Reading mutations in a minibinder against a Myxococcota protein

The target is a helix-turn-helix domain-containing protein from Myxococcota, or possibly one domain of it. Its site consists of helices and loops from two widely separated stretches of sequence. The binder has 67 residues and two helices. All structures and binding effects here are computed, and none has been measured.

Target sequence: MALLRPSELARVWELHPKTVYLWIREGRLPAIKTPGAQYRVRTDDARAYCEKNGLPMPREVASPAGAIAILGKASVVSRALSKACKARGTDVATWANTLEGLLAVASEAPDVVAIDAGCTDVKPADALRALQNTAATASVPVVIYDATTKSAPLAKLGAHSIIGRGETEEAVRVVVDLLDQTPNGALRR

Starting binder: VTDEEDRQALRDLEAELARRREEFLAKYDGASEAERSRLFQEFFEIALEIHRREKAIRARMRRRRAQ

The two are predicted to dock like this:
């Protein structure tokens, strides 16, 4: 089970670090003490404390195998992505409404964003520009799936991969490779 | 500032985001490509600011409960 640093919990919770240390010293937040006299919090204890106290769940606790947001109406490719990611324990969020999905992604960035090239409520180019212009999401790889020849310009706008219509095996390979590359949680260390 | 004042501020921000979203959508579908890009960027920046303010309010409420 991964161990979390009190200072990083304070950052996620937007509390002063001394508040988290006080909770540990008072016995409210269970922690272990390292040989270097530093506190560490087990992920199970952090989860329980977040649930009890209405605190934001650190992503390493909520999504230990990473997170993906899939933006687009359900399709053969999007269902294959969701199934493959769920089988690996990845947290999957799907959004048929691309605008609502973009707002959710900007608020809590996943490790990968997959966007249906055919979405109509927000053009994929606008979505890609917005994610790249937002500090929290600028480094998140964006995979365009169900692409047509009209999708080619999205590569110049910084899409990580552009995957043709119905290419389920390629989409899964690309997404899984990206999820395996994503650094998960300085909090665990 | 009280918890009730913070809860009211959160409700106000939610309503503002919903209003801004509807205003944006009303313009976006009928706009040229260049205008759609501009409209989206403007709305997205507004939505991000509203989310930052909501996050700050929720953090303040957490700090009060933590005492």
């Amino acid at each position: 089970m991964a161990l979390l640093r009190p200072s990083e919990l304070a950052r996620v919770w937007e509390l002063h670090p001394k508040t988290v240390y006080l909770w540990i010293r008072e016995g409210r937040l269970p922690a272990i003490k390292t040989p270097g006299a530093q506190y560490r919090v087990r992920t199970d204890d952090a989860r329980a404390y977040c649930e009890k106290n209405g605190l934001p769940m650190p992503r390493e606790v909520a999504s230990p195998a990473g997170a993906i947001a899939i933006l687009g109406k359900a399709s053969v490719v999007s269902r294959a992505l969701s199934k493959a990611c769920k089988a690996r324990g990845t947290d999957v969020a799907t959004w048929a409404n691309t605008l609502e999905g973009l707002l959710a992604v900007a608020s809590e960035a996943p490790d990968v964003v997959a966007i249906d090239a055919g979405c109509t409520d927000v053009k994929p180019a606008d979505a890609l520009r917005a994610l790249q212009n937002t500090a929290a999401t600028a480094s998140v790889p964006v995979v365009i799936y169900d692409a047509t020849t009209k999708s080619a310009p999205l590569a110049k706008l910084g899409a990580h991969s552009i995957i043709g219509r119905g290419e389920t095996e390629e989409a899964v390979r690309v997404v899984v490779d990206l999820l395996d590359q994503t650094p998960n949680g300085a909090l665990r260390r | 500032v009280t918890d009730e004042e913070d809860r009211q501020a959160l409700r106000d921000l939610e309503a503002e985001l919903a209003r801004r979203r509807e205003e944006f959508l009303a313009k976006y579908d009928g706009a040229s490509e260049a205008e759609r890009s501009r409209l989206f960027q403007e709305f997205f920046e507004i939505a991000l600011e509203i989310h930052r303010r909501e996050k700050a309010i929720r953090a303040r409420m957490r700090r009060r409960r933590a005492q």

Initially, the binder's first helix and the early part of its second lie against target residues including Leu99, Leu103 and Ala130. The second helix then runs on toward the target's Glu14 and Trp23. Each design puts one mutation into the running best, beginning with the starting binder.

1. Is p.Ala66Tyr predicted to be better, worse or a tie? Result: Better, and it becomes the running best. Near the end of the binder's second helix, Ala66 touches only the target's Trp23. Tyrosine adds target Leu15 and Leu55 and hydrogen-bonds to the backbone of Asn53. A ring with a polar tip seems to suit this hydrophobic patch, although binder Lys55 loses its salt bridge to target Glu14.

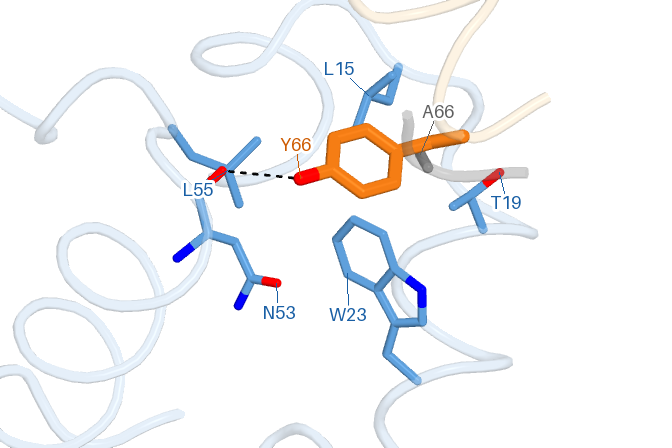
The p.Ala66Tyr mutation beside target Leu15, Trp23, Asn53 and Leu55, with the old side chain gray, the new one orange and target residues blue. Each close-up shows one of several predicted models, with close polar atoms joined by dashes; a bond that most other predictions lack is treated as absent in the text.

2. Is any binding benefit expected from p.Tyr66Lys? Result: None. It is a large predicted liability and is dropped. Lysine keeps none of tyrosine's contacts, and binder Arg62 loses target Trp13 and Pro56. A flexible, charged chain is probably a poor substitute for the ring.

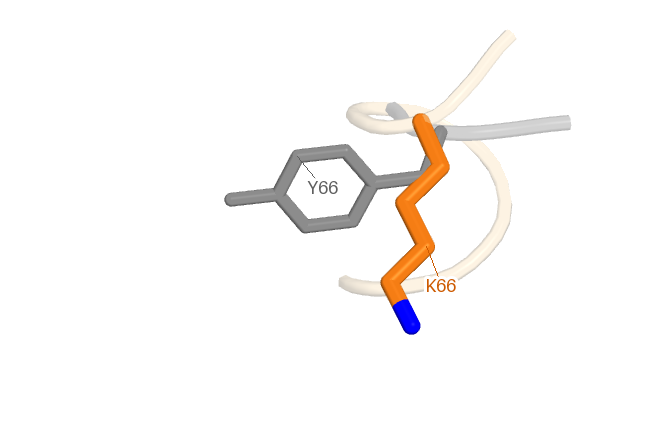
The p.Tyr66Lys mutation, with the old binder laid onto the new pose and no target residue near enough to draw.

3. Does p.Phe44Arg help, hurt or leave predicted binding unchanged? Result: It hurts badly and is discarded. Phe44, on the second helix, nestles among the target's Leu102, Leu103, Ala106 and Ala130. With arginine the complex cannot be modelled reliably, so its contacts are unknown. Replacing a well-fitted ring with a charge in nonpolar surroundings is a likely cause.

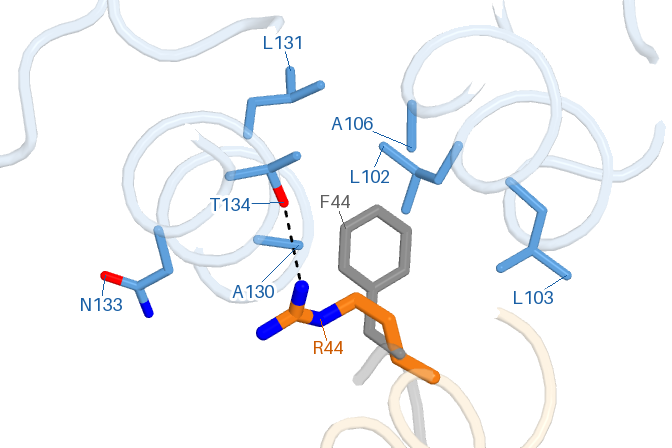
The p.Phe44Arg mutation near target Leu102, Leu103, Ala106 and Ala130.

4. Suppose you are considering ordering p.Gln41Tyr: should you expect it to bind better or worse than the running best? Result: Worse; predicted binding drops, so glutamine stays. This second-helix residue hydrogen-bonds to target Asn133. Tyrosine instead lies against target Asp126, Arg129 and Ala130, while binder Tyr28 loses its contact with target Val122 and its hydrogen bond to Asp126. The added bulk may disturb neighboring interactions.

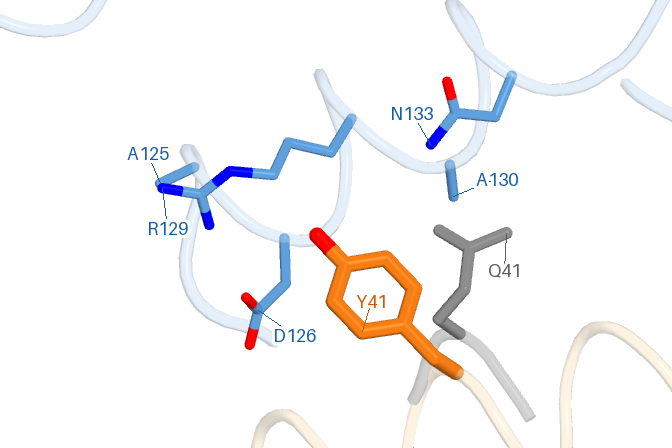
The p.Gln41Tyr mutation with target Asp126, Arg129, Ala130 and Asn133.

5. How would you tag p.Tyr66Arg: better, worse or tie? Result: Worse in the prediction, so tyrosine remains. Arginine gives up the target's Leu15, Trp23, Leu55 and Asn53 and finds no lasting partner. As with lysine, length and hydrogen-bonding capacity apparently cannot replace an aromatic face.

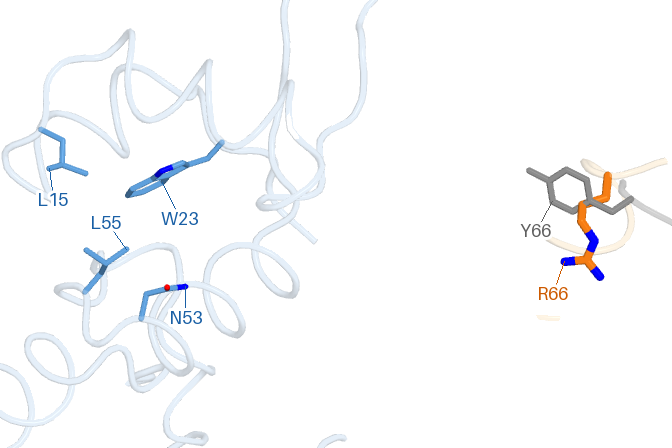
The p.Tyr66Arg mutation beside target Leu15, Trp23, Asn53 and Leu55.

6. Does p.Phe24Ile offer a predicted benefit? Result: No, it is a major liability and is set aside. Phe24, on the first helix, rests against target Leu99. Isoleucine does not, and binder Arg21 also loses Leu99 and its salt bridge to target Glu100. A new salt bridge from binder Glu33 to target Lys123 does not compensate. The position seems to need reach as well as hydrophobicity.

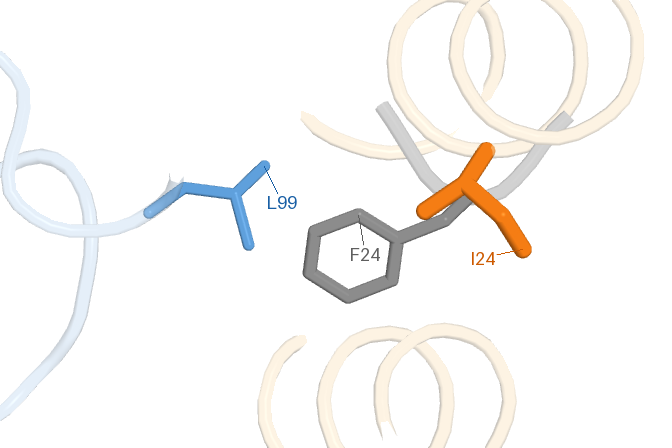
The p.Phe24Ile mutation next to target Leu99.

7. How does p.Arg62Lys rate in the model: helpful, harmful or neutral? Result: Harmful, so arginine is retained. Late in the second helix, Arg62 hydrogen-bonds to the backbone of target Trp13 and leans on Leu55 and Pro56. Lysine only grazes Pro56. Both are positive, so arginine's longer reach and flat, hydrogen-bonding tip probably make the difference.

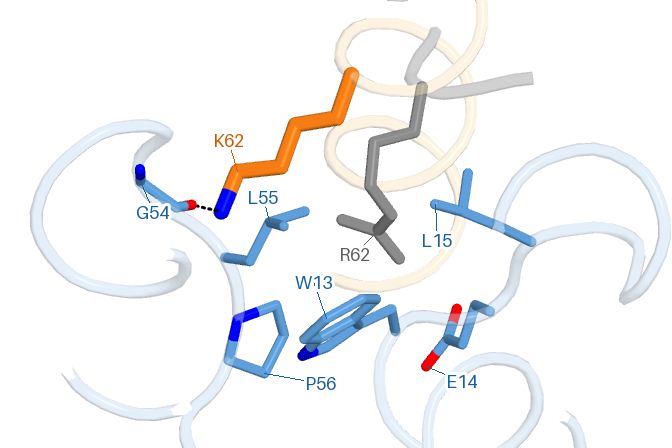
The p.Arg62Lys mutation near target Trp13, Leu55 and Pro56.

8. If you ordered p.Phe43Lys, would you expect stronger or weaker binding than the running best? Result: Weaker, as modelled, and it is not kept. Phe43, on the second helix, spans target Leu99 and Leu103, whereas lysine meets only Leu103. Binder Arg21 also loses Leu99. Despite new polar contacts elsewhere, this leucine pair appears to prefer a broad nonpolar partner.

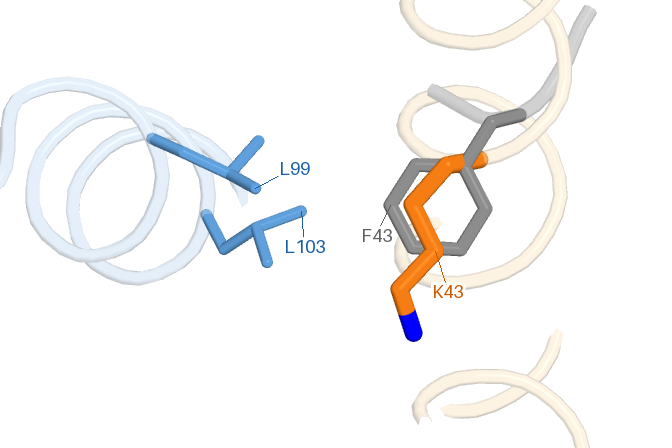
The p.Phe43Lys mutation facing target Leu99 and Leu103.

9. Which predicted label fits p.His51Phe: better, worse or tie? Result: Better, and it joins Tyr66 in the running best. Midway along the second helix, His51 has no persistent target contact. Phenylalanine settles against target Leu103 and Ser107, and binder Leu25 picks up target Leu99. The larger, less polar ring plausibly extends the hydrophobic interface.

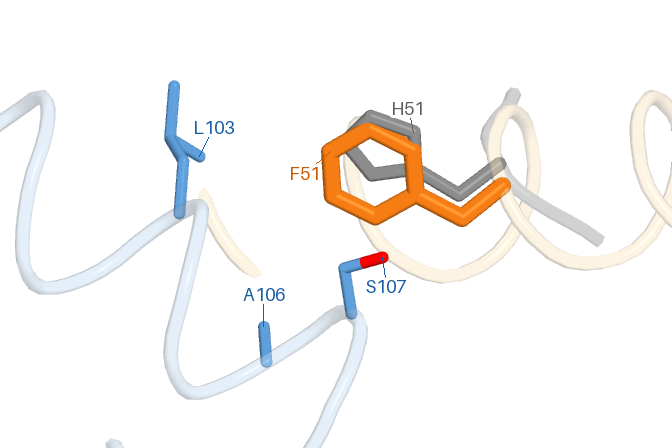
The p.His51Phe mutation with target Leu103, Ala106 and Ser107.

10. Is anything gained in predicted binding from p.Tyr66Ala? Result: Nothing; this reversion is a liability and is dropped. Alanine merely brushes target Leu15, Thr19 and Trp23, giving up Leu55 and the hydrogen bond to Asn53. Binder Gln67 also loses target Leu15 and His16, suggesting that tyrosine helps seat the binder's end.

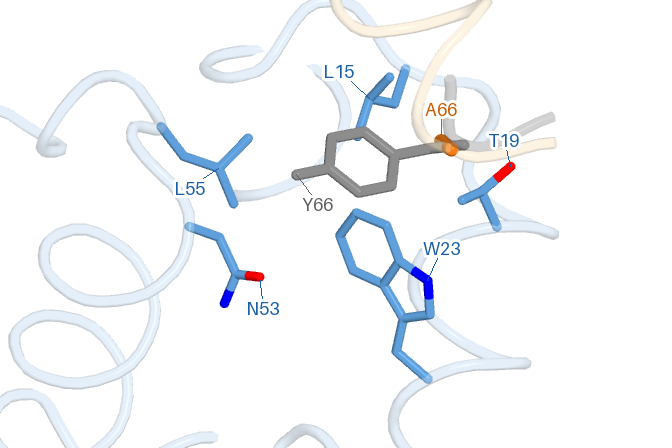
The p.Tyr66Ala mutation beside target Leu15, Thr19, Trp23, Asn53 and Leu55.

11. Would you rate p.Ala34Glu as helping, hurting or neutral? Result: Neutral in the prediction, and the running best stands. Neither alanine nor glutamate makes a sustained target contact from this spot early in the second helix, which probably explains why the added charge matters little.

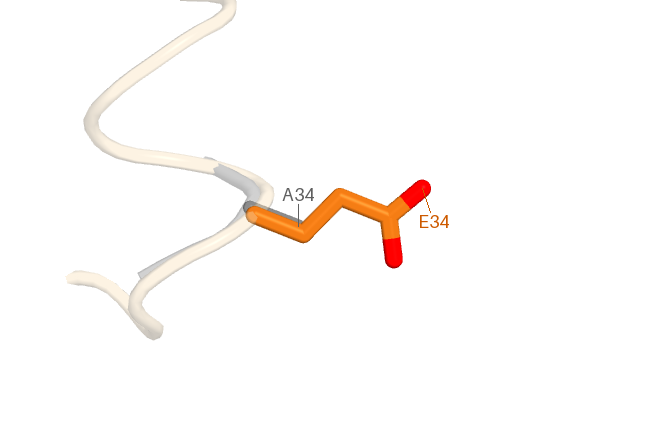
The p.Ala34Glu mutation, with no target residue close enough to show.

12. Before ordering p.Phe51Asn, would you expect it to bind better or worse than the running best? Result: Much worse; predicted binding falls sharply, so phenylalanine stays. Asparagine hardly reaches target Leu103 and Ser107, where the ring sits snugly, though binder Arg62 gains a salt bridge to target Glu14. Together with histidine, this suggests that smaller, more polar residues serve the position poorly.

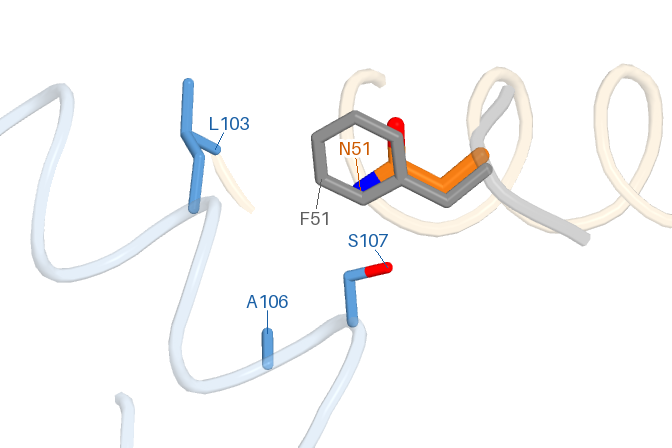
The p.Phe51Asn mutation near target Leu103, Ala106 and Ser107.

13. Does the model tag p.Leu48Val as better, worse or tied? Result: Better, and it enters the running best with Phe51 and Tyr66. Both side chains contact target Ala106 and Thr134 from the second helix. Binder Phe44 gains target Thr137, while binder Phe51 loses target Leu103. The smaller valine may allow a closer fit, but the contacts do not clearly explain the gain.

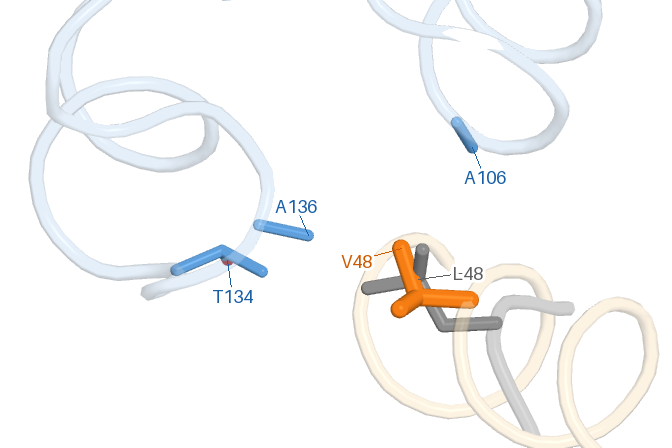
The p.Leu48Val mutation with target Ala106, Thr134 and Ala136.

14. Any predicted benefit from p.Phe44Val? Result: None; it is a severe liability and is discarded. Phe44 now meets target Leu102, Ala106, Ala130, Leu131, Thr134 and Thr137. Valine retains only Ala130, and binder Val48 loses target Ala106. Taken with arginine, this implies that the pocket needs both bulk and nonpolar character.

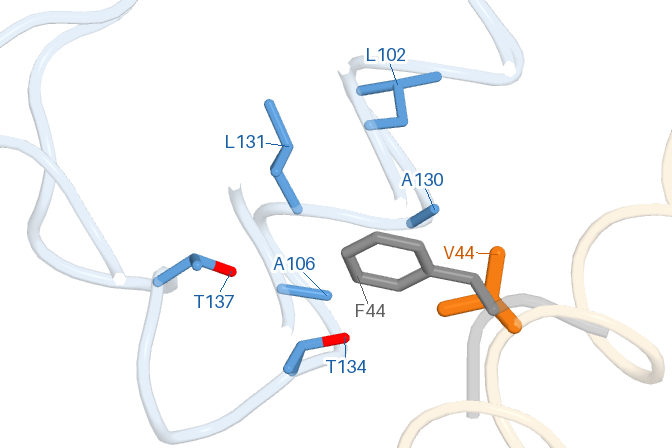
The p.Phe44Val mutation among target Leu102, Ala106, Ala130, Leu131, Thr134 and Thr137.

15. Is p.Arg36Trp computed to help, hurt or be neutral? Result: It hurts, so arginine remains. Early in the second helix, Arg36 only skims target Lys123 and Asp126. Tryptophan lies against Lys123, but binder Tyr28 sits less closely on target Asp126 and binder Phe44 loses target Thr137. A bulky ring at this charged edge may unsettle nearby contacts.

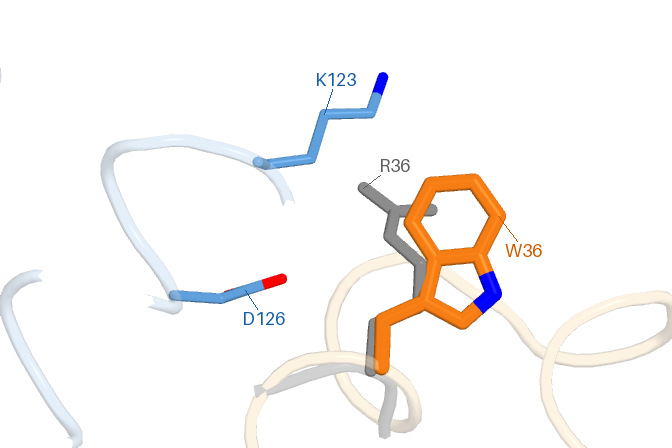
The p.Arg36Trp mutation near target Lys123 and Asp126.

16. Weighing an order for p.Arg21Ile, should you expect better or worse binding than the running best? Result: Neither; predicted binding is about the same, and it is not adopted. On the first helix, Arg21 touches target Leu99 and forms a salt bridge with Glu100. Isoleucine contacts target Leu103 instead, as does binder Phe51 again, while binder Gln67 loses target Leu15 and His16. The gains and losses may cancel.

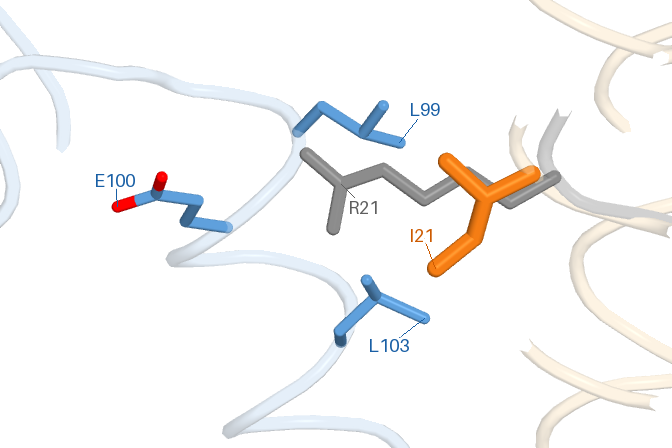
The p.Arg21Ile mutation with target Leu99, Glu100 and Leu103.

The best design overall combines p.Leu48Val, p.His51Phe and p.Ala66Tyr. It is predicted to bind far better than the starting binder, with a confidently modelled interface.

Final binder: VTDEEDRQALRDLEAELARRREEFLAKYDGASEAERSRLFQEFFEIAVEIFRREKAIRARMRRRRYQ

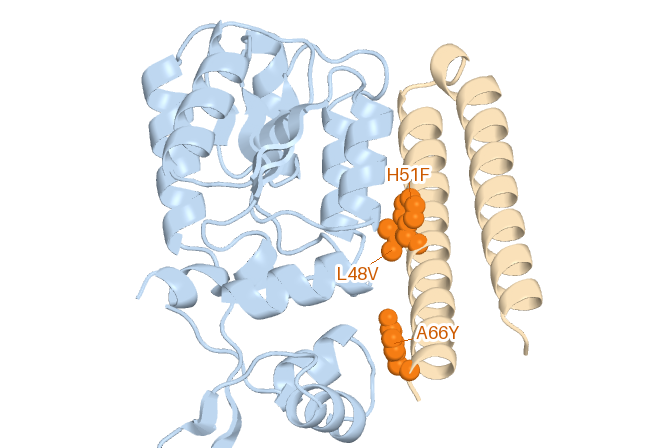
The whole final complex, with the target pale blue, the binder pale orange and side chains that differ from the start as orange spheres.

For this target, the predictions favor a broad aromatic face. Binder Phe24 and Phe43 cover target Leu99, with Phe43 also reaching Leu103. Binder Phe44 fills the pocket around target Leu102 and Ala130, and binder Phe51 lies over target Ala106 and Ser107. Between these last two rings, compact valine is preferred to leucine at position 48. At the far end, the predictions favor binder Tyr66 against target Leu15, Trp23 and Leu55, and binder Arg62 bonding to the backbone of target Trp13.

They argue against shrinking the rings at binder positions 24, 44, 51 and 66, putting positive charge at 43, 44 or 66, swapping Arg62 for lysine, or adding bulky aromatics at 36 and 41. Positions 21 and 34 appear more forgiving, though each is tested with only one substitution.